Fitting an antibody to the charged strands of archease

How does a binder grip a surface where long, charged side chains lie among greasy ones and stretches of exposed backbone? This site on archease from Cyanophyceae, built from strands and adjoining loops, mixes arginines and glutamates with leucine, valine and methionine. Covering a charged or polar group strips away its water, and a binder has to repay that cost with a suitable partner.

The target sequence is: MQPSDYSESGFEEIDHTADWSYRVWATSLEELFIQAALALFTLAGIQLVREIQVRREIQLHGVDYESLLVAWLNELLYLRESENLGFNRFEILALDAENLKVLMSGAPIHHWTKFIKAVTYHNLSINKTDRGFETTLVLDV

The starting design is an antibody Fv: VH: EVQLVESGGGLVQPGGSLRLSCAASGFTISDSEMHWVRQAPGKGLEWVAVIDPDYDQTAYADSVKGRFTISADTSKNTAYLQMNSLRAEDTAVYYCARTDIIYSWGMDYWGQGTLVTVSS VL: DIQMTQSPSSLSASVGDRVTITCRASQDIGRFLAWYQQKPGKAPKLLIYSASSLQSGVPSRFSGSGSGTDFTLTISSLQPEDFATYYCQQMYTSPFTFGQGTKVEIK

This is the structural model for those sequences.
């Protein structure tokens, strides 16, 4: 483990026998949402088409930050299924407890190694820490 | 102050090659998408190519695929357009432009353009 | 490739007139559309991004509207410096194609 990765922002797969999950940490909620999305594509082993660039905007509503995070990550999986798209650049345009607006850039998916069916709400809690925020996300595969 | 300065244009025979440069200042090109756009005399704008240096991602107009290559040297803060197998219809003013995808969804800064003439 | 069709290709207007230029995309591009102004011998200048967002330093008489396939640039009260050629461009997917242009001339 790199000490600088612990002190800023990142994600880490949690390996276990029954469920697939990952931990995410960041210095802000905006960065937490971005790291959670980057982790999703990394864990799926997604490779993007190099010669095409696409852009999308997402606007979502939720009842709290946890519901909003799950809704957003599942919207990314929906775009994978409906348009065969993955994303590697994100700009949070608005984020509060009930609203998320994100500008994204990416490309069609050329290849992936693992299928993620959904991101679940199971035992989800975004915890404030002295250095920012962290959470664990449980994947349905 | 954001500035883009194109260079490398000139007169070249059909089948020849040229390399255009776009020197950037006031921002770091690795934080942007860099584009080439051309305009033939008396005609409209034609998008040519884009590079995103951070993700080594490029795209090209069909009219130039296989003949033109966009590249970037982040240590010189400069984008390039290598143009091979030039044809008369490639005669145009070539502009470089940037998009800052994080803060602007359009080509917000353009260079002055450099003229490429492909003629016997 | 996404085809961008502007209408009209040219128009004549007087100072003070309201001018409307339309741009139609061959498929749904959301709001990923930009408008540019170009004067003879000059590089294009960004006016509008994201269909309706005014670029910094652009006069408020310029406005953009639309989403999906149909987009409009409006100049509410034409000024002498607004006689130019206007282009739309889709930024939805590469190749990032331009419309053919609309020339606005003095009447």
């Amino acid at each position: 483990m790199q000490p600088s990765d612990y002190s800023e922002s990142g994600f880490e797969e949690i390996d276990h026998t029954a469920d697939w999950s990952y931990r995410v940490w960041a210095t802000s909620l905006e960065e937490l949402f971005i790291q959670a999305a980057l982790a999703l594509f990394t864990l799926a082993g997604i490779q993007l088409v190099r010669e095409i660039q696409v852009r999308r905007e997402i606007q979502l509503h939720g009842v709290d930050y946890e519901s909003l995070l799950v809704a957003w990550l599942n919207e990314l999986l929906y775009l994978r299924e409906s348009e065969n798209l993955g994303f590697n650049r994100f700009e949070i345009l608005a984020l509060d407890a009930e609203n998320l607006k994100v500008l994204m850039s990416g490309a069609p998916i050329h290849h992936w190694t693992k299928f993620i069916k959904a991101v679940t709400y199971h035992n989800l809690s975004i915890n404030k820490t002295d250095r920012g925020f962290e959470t664990t996300l449980v994947l349905d595969v | 102050e954001v500035q883009l300065v194109e260079s490398g244009g000139g007169l070249v025979q059909p089948g020849g090659s040229l390399r255009l440069s776009c020197a950037a200042s006031g921002f770091t090109i690795s934080d942007s998408e860099m584009h080439w756009v051309r305009q033939a005399p008396g005609k409209g704008l034609e998008w040519v190519a884009v590079i995103d240096p951070d993700y080594d991602q490029t795209a090209y107009a069909d009219s130039v695929k296989g003949r033109f290559t966009i590249s970037a040297d982040t240590s010189k803060n400069t984008a390039y357009l290598q143009m091979n197998s030039l044809r008369a219809e490639d005669t145009a003013v070539y502009y470089c432009a940037r998009t800052d995808i994080i803060y602007s969804w359009g080509m917000d800064y353009w260079g002055q353009g450099t003229l490429v003439t492909v003629s016997s | 490739d996404i085809q961008m069709t502007q209408s009209p290709s040219s128009l004549s207007a007087s100072v003070g007139d309201r001018v409307t230029i339309t741009c139609r995309a061959s498929q749904d591009i959301g709001r990923f559309l930009a408008w540019y102004q170009q004067k003879p011998g000059k590089a294009p200048k960004l006016l509008i991004y994201s269909a309706s967002s005014l670029q910094s330093g652009v006069p408020s008489r310029f406005s953009g509207s639309g989403s999906g396939t149909d987009f409009t640039l409006t100049i509410s009260s034409l000024q002498p410096e607004d006689f130019a050629t206007y282009y739309c461009q889709q930024m939805y997917t590469s190749p990032f194609t331009f419309g053919q242009g609309t020339k606005v001339e003095i009447k």

All structures and binding outcomes here come from computation, not from experiment. Binder residues carry a VH or VL label, unlabelled residues belong to the target, and numbering runs sequentially along each chain, without an antibody numbering scheme.

In the starting model, VH E33 forms a salt bridge with R55, VH D56 with R50, and VH D52 and VH D54 with R89. The third VL loop hydrogen bonds to Q53 and R55, while VL F32 and VH W105 lie against L103. Each trial makes its swaps on the best design so far.

In the first trial, the VH T58N/VL F96M variant is predicted to bind about as strongly as the start, which stays in place. VH T58, in the second heavy loop, makes a backbone-to-backbone hydrogen bond with R50, and asparagine keeps it while adding one to E51. VL F96 rests against Q53 and R55, but methionine reaches only R55. Small gains and losses may cancel.

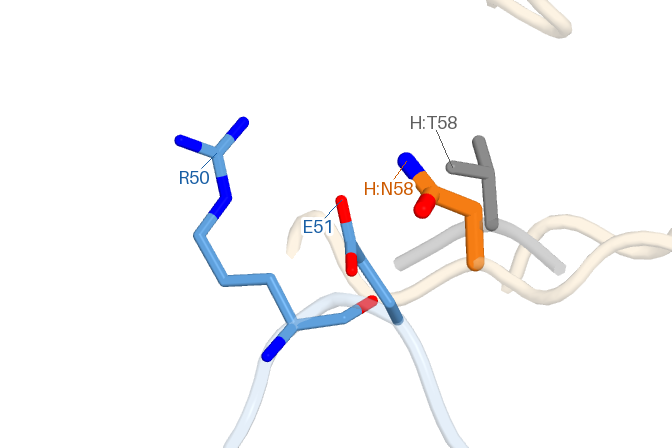
VH T58N beside target R50 and E51, with the old side chain gray, the new one orange and target residues blue. These views use one predicted model apiece and draw its polar contacts as dashes; the text follows the consensus of the predictions, so the two can differ.

Predicted affinity after VH E33Q/Q57Y stands far below that of the best design so far. Glutamine removes the charge that pairs VH E33 with R55. Tyrosine puts a bulky ring where VH Q57 hydrogen bonds to the backbone of V49 and I52. The variant has no reliable docked structure, so either loss could be responsible.

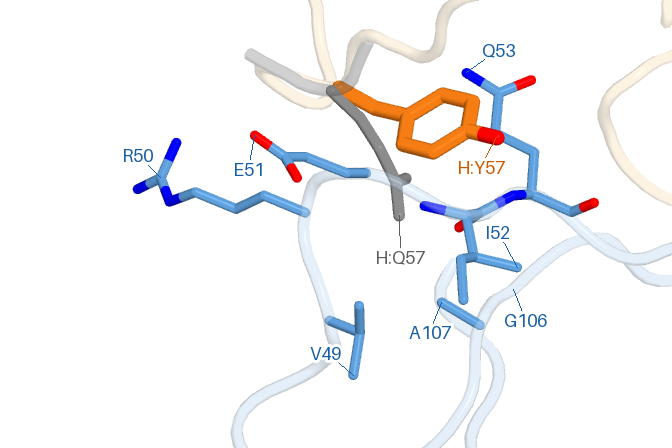
VH Q57Y, laid onto the earlier design's pose, near target V49, R50, I52 and Q53.

Swapping in VH D56Y/VL F32Y is predicted to leave a much weaker binder. VH D56 holds R50 through both its backbone and its charge, and tyrosine cannot supply the charge. VL F32, in the first light loop, lies against R55, R56 and L103, where an added hydroxyl would need room and a partner. The model cannot place this variant with confidence.

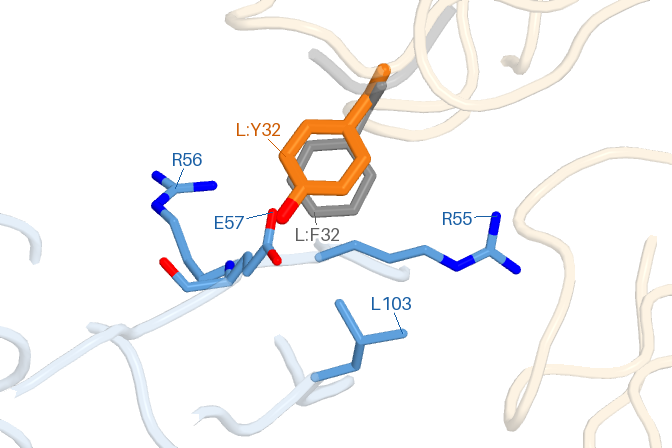
VL F32Y with target R55, R56, E57 and L103.

VH D56N/VL S94M greatly weakens modelled binding. Asparagine keeps the shape of aspartate but gives up the salt bridge to R50. Methionine replaces a small serine that hydrogen bonds to the Q53 backbone, trading its hydroxyl for greasy bulk. Both are plausible costs, though no dependable pose emerges to separate them.

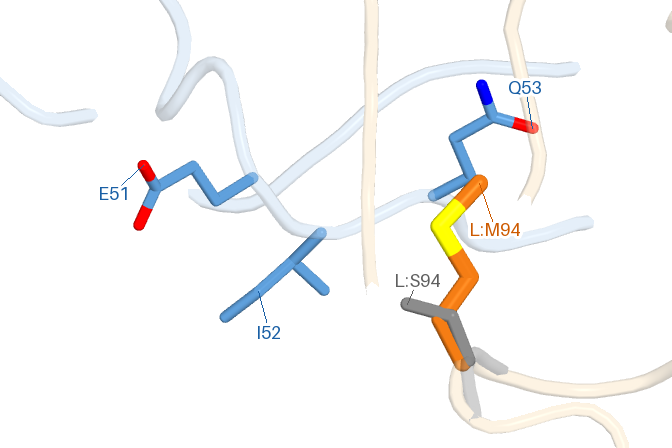
VL S94M, laid onto the earlier design's pose, near target E51, I52 and Q53.

VL F32Y/F96M is expected to lower affinity sharply, and its placement is uncertain. The swaps alter the rings that contact R55 from the first and third light loops. Since VL F96M was tolerated alongside VH T58N, suspicion falls on the tyrosine, although disturbing both rings together could also matter.

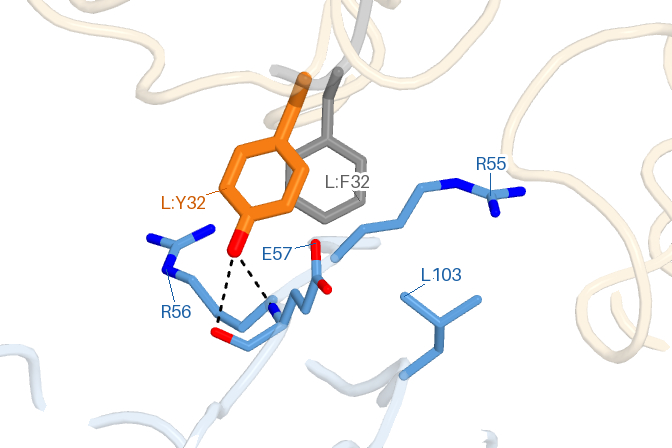
VL F32Y against target R55, R56, E57 and L103.

Swapped into the best design so far, VH A59W/VL F96S severely impairs predicted binding. VH A59 only grazes E51, and tryptophan may be too large for that spot. Serine, meanwhile, removes the ring that covers Q53 and R55. With no trustworthy pose, crowding and lost packing both remain guesses.

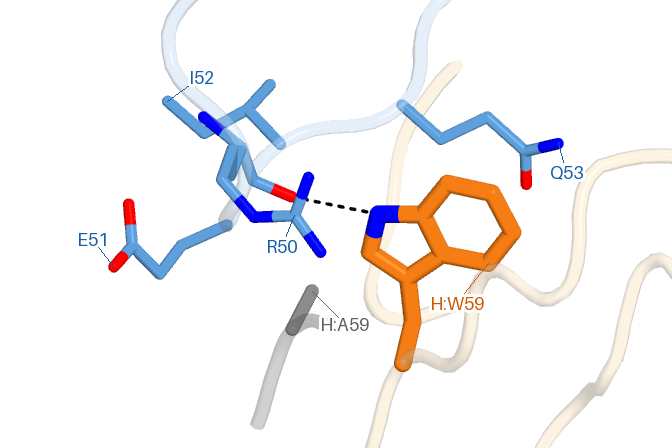
VH A59W near target R50, E51, I52 and Q53.

The VH Y55E/VL F96S variant is predicted to bind less strongly. VH Y55 hydrogen bonds to the N88 backbone and leans on N88 and R89. Glutamate might seem a natural partner for the arginine, but it lacks a flat face and joins an already acidic loop. The VL ring is missing again too, and the binding geometry is unresolved.

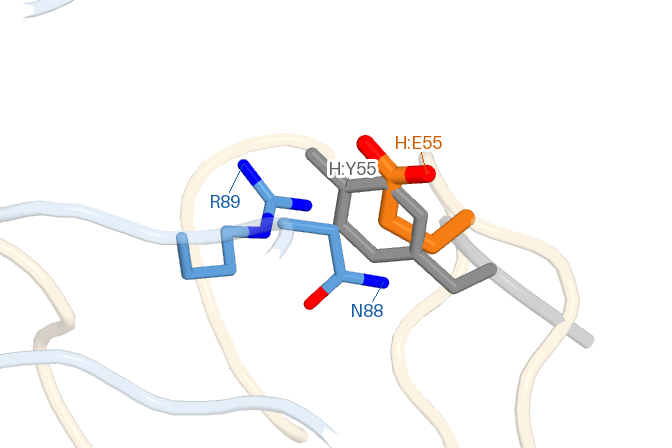
VH Y55E beside target N88 and R89.

Expected affinity after VH E33L/Y55L falls below that of the best design so far. Leucine can form neither the salt bridge of VH E33 with R55 nor the side-chain hydrogen bond available to VH Y55. Greasy replacements may leave polar target groups unsatisfied, though there is no convincing pose to confirm it.

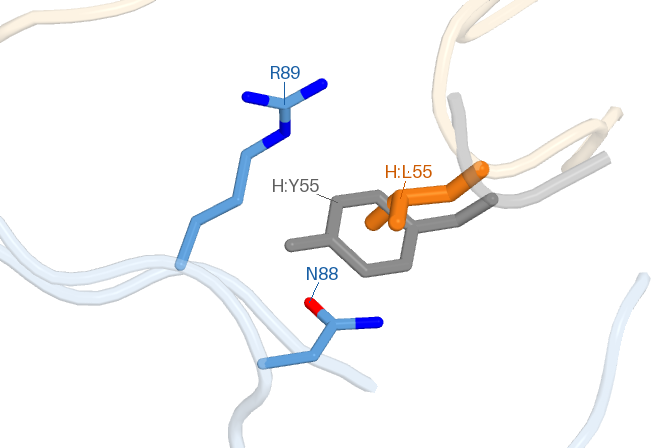
VH Y55L, laid onto the earlier design's pose, beside target N88 and R89.

Swapping in VH Y55H/VL M91L is predicted to give a stronger binder, and this becomes the best design so far. Histidine, a smaller polar ring, keeps the hydrogen bond to the N88 backbone and the packing on N88 and R89. VL L91 hydrogen bonds to R55 through its backbone, just as methionine did. Both swaps carry forward, but the unchanged contacts do not explain the gain or say which earns it.

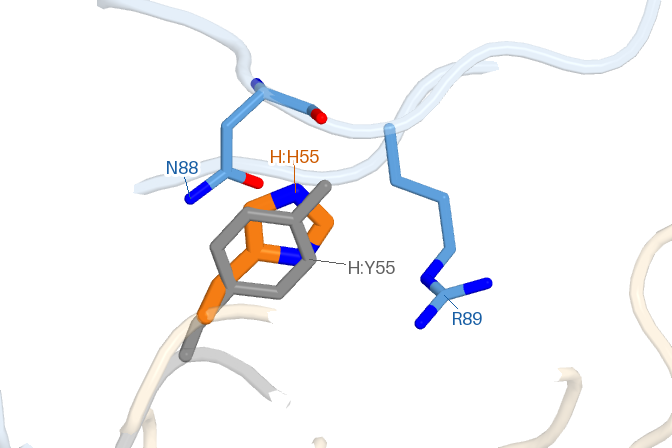
VH Y55H with target N88 and R89.

VH A59S/Y103R leaves modelled binding about as it is, and neither swap is kept. Serine turns a glancing contact into a hydrogen bond with the E51 backbone. VH Y103, in the third heavy loop, has no lasting target contact, whereas the arginine bonds to E91 through its own backbone. New hydrogen bonds at exposed spots may do little more than replace those made with water.

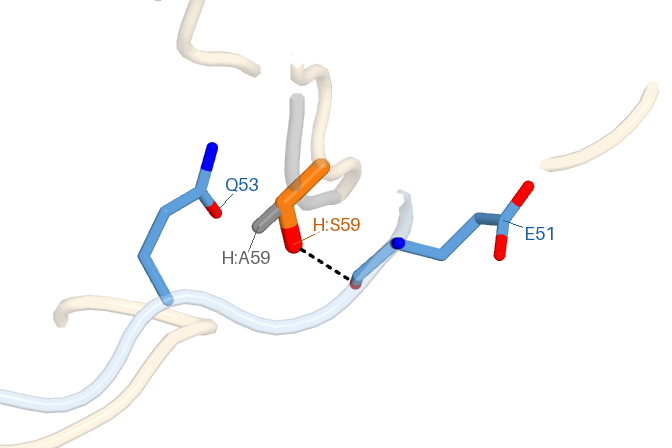
VH A59S near target E51 and Q53.

VH S32N/VL F32Y is expected to reduce affinity greatly, with no well-defined complex. Asparagine enlarges a serine that just brushes R89, and tyrosine again alters the ring lying across R55, R56, E57 and L103. VL F32Y has now fared badly with three different partners, which suggests, without isolating it, that the hydroxyl fits poorly here.

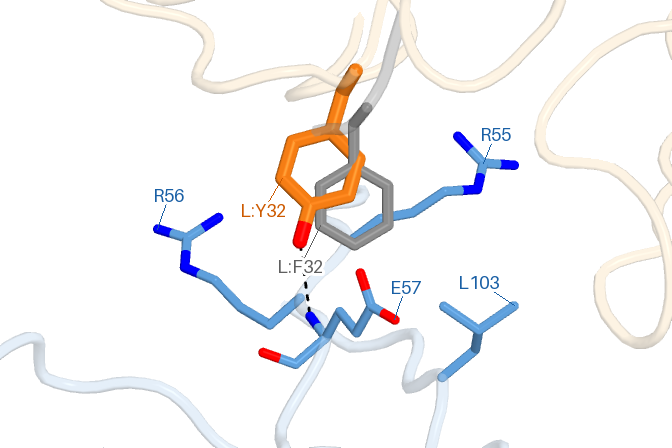
VL F32Y among target R55, R56, E57 and L103.

Introduced into the best design so far, VH W105Y/VL T93H hardly alters predicted binding and is set aside. Tyrosine keeps the tryptophan's contact with L103, packs against R55 and hydrogen bonds to the M104 backbone. Histidine rests on V54 as threonine did, while VH Q57 loses its packing on R50. The patch around L103 appears to accept either aromatic side chain.

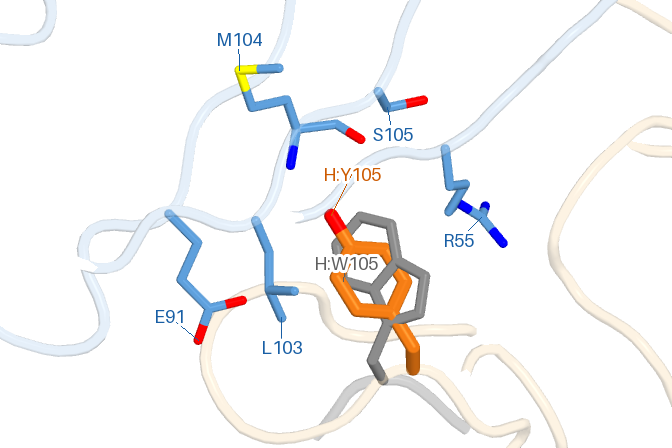
VH W105Y with target R55, E91, L103, M104 and S105.

The VH T58I/I102R variant is predicted to bind far more strongly, and both swaps join the best design so far. VH I58 retains the backbone hydrogen bond to R50. VH I102 scarcely reaches E91, but the longer arginine packs against it, bringing positive charge near the acid without a modelled salt bridge.

Nearby, VH I101 gains contact with F90, VH S30 bonds to R89 through its backbone, and VH Q57 gives up packing on R50 while bonding to N88. The heavy loops may be seating better, though the VH S30 and VH Q57 bonds also appeared in a trial with no gain. Neither swap can take the credit alone.

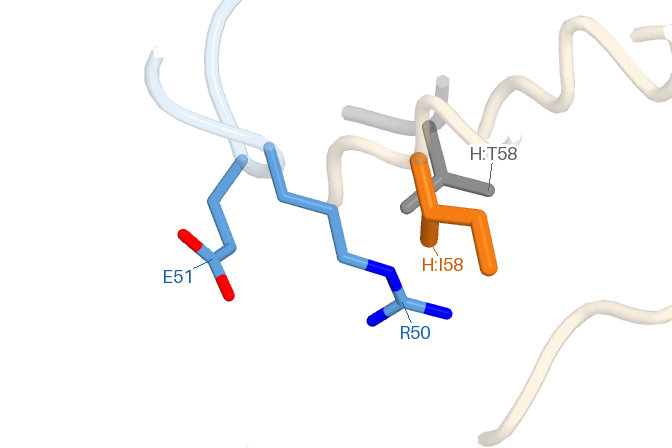
VH T58I beside target R50 and E51.

Computed affinity after VH D52Q/Q57Y drops far below that of the best design so far. VH Q52 still touches R89 but loses the salt bridge, even as VH D54 picks one up. VH Y57 lies against L48, V49 and R50 and bonds to Q53 through its backbone, giving up the glutamine's hydrogen bonds to V49, I52 and N88. VH H55 also loses its hold on the N88 backbone and R89, and VL L91 its bond to R55. The added packing apparently cannot pay for a disrupted polar network.

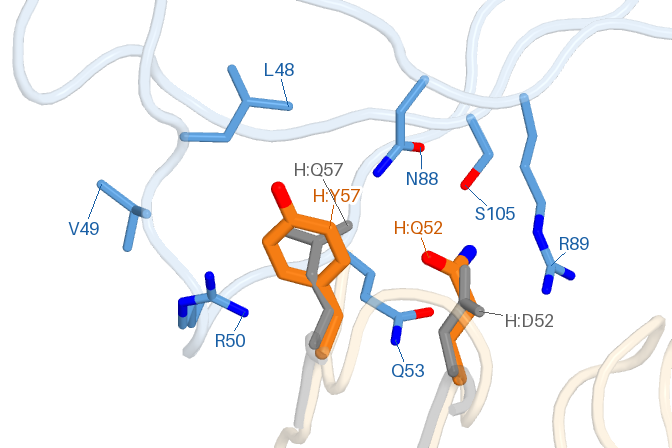
VH Q57Y and VH D52Q among target L48, V49, R50, Q53, N88 and R89.

Swapping in VH I101D/VL S94D is predicted to produce a far weaker binder. VH I101 nestles among R89, F90, E91, L103 and M104, so aspartate would put a charge against greasy side chains and near another acid. At VL S94, a carboxylate cannot donate a hydrogen bond to the Q53 backbone as a hydroxyl can. These are inferences, since the variant finds no secure pose.

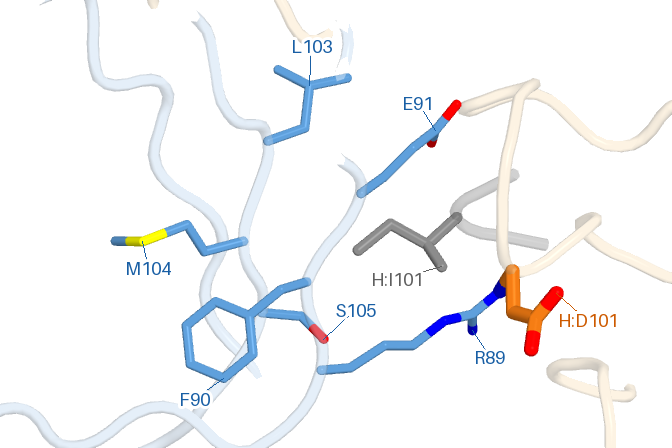
VH I101D among target R89, F90, E91, L103 and M104.

VH H55S/VL Y92D substantially weakens predicted binding. Serine only skims N88, losing the histidine's hydrogen bond and its packing on R89. VL D92 keeps the backbone bond to R55 and replaces the tyrosine's packing and hydrogen bond to R56 with a salt bridge, while neighboring VL T93 lets go of Q53 and V54. The new charge pair seems a poor exchange for two fitted rings.

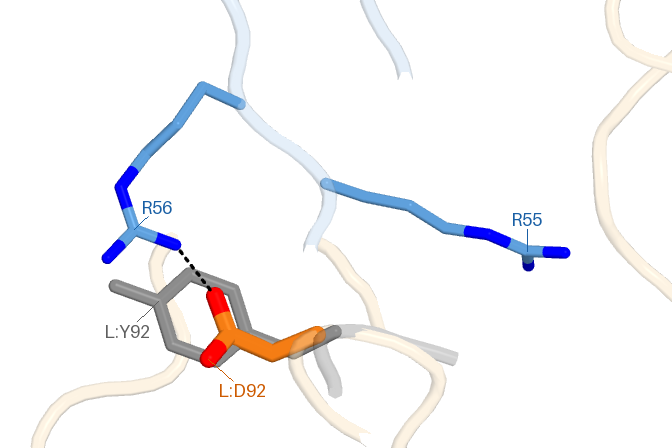
VL Y92D with target R55 and R56.

The best design overall carries VH Y55H/T58I/I102R and VL M91L. It is predicted to bind far more strongly than the start, with a confidently modelled interface.

Its sequence is: VH: EVQLVESGGGLVQPGGSLRLSCAASGFTISDSEMHWVRQAPGKGLEWVAVIDPDHDQIAYADSVKGRFTISADTSKNTAYLQMNSLRAEDTAVYYCARTDIRYSWGMDYWGQGTLVTVSS VL: DIQMTQSPSSLSASVGDRVTITCRASQDIGRFLAWYQQKPGKAPKLLIYSASSLQSGVPSRFSGSGSGTDFTLTISSLQPEDFATYYCQQLYTSPFTFGQGTKVEIK

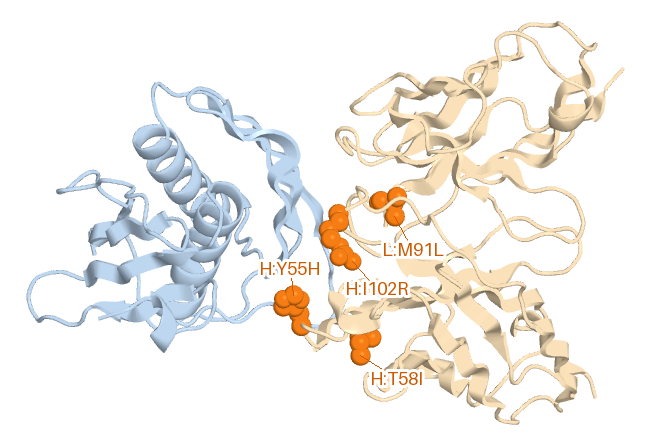
The whole final complex, with the target pale blue, the binder pale orange and the side chains that differ from the start as orange spheres.

The predictions favor a binder that meets the target's arginines with both charge and shape. That means keeping acids at VH E33, VH D52 and VH D56, facing R55, R89 and R50, and rings at VL F32, VL Y92 and VL F96 along the stretch from Q53 to E57. Exposed target backbone is best served by compact hydrogen-bonding side chains: VH Q57 for V49 and I52, VL S94 for Q53, and a polar ring such as VH H55 for N88. The patch around L103 and M104 suits hydrophobic VH I101 and an aromatic such as VH W105. Side chains can vary more where the backbone does the bonding, as at VH I58 and VL L91, and the favored design reaches E91 with VH R102.

Because every swap came in a pair, the warnings are provisional. The predictions argue against neutralizing those acids, putting tyrosine at VL F32 or VH Q57, shrinking the contacting rings to serine, and adding new acids simply because an arginine is close by.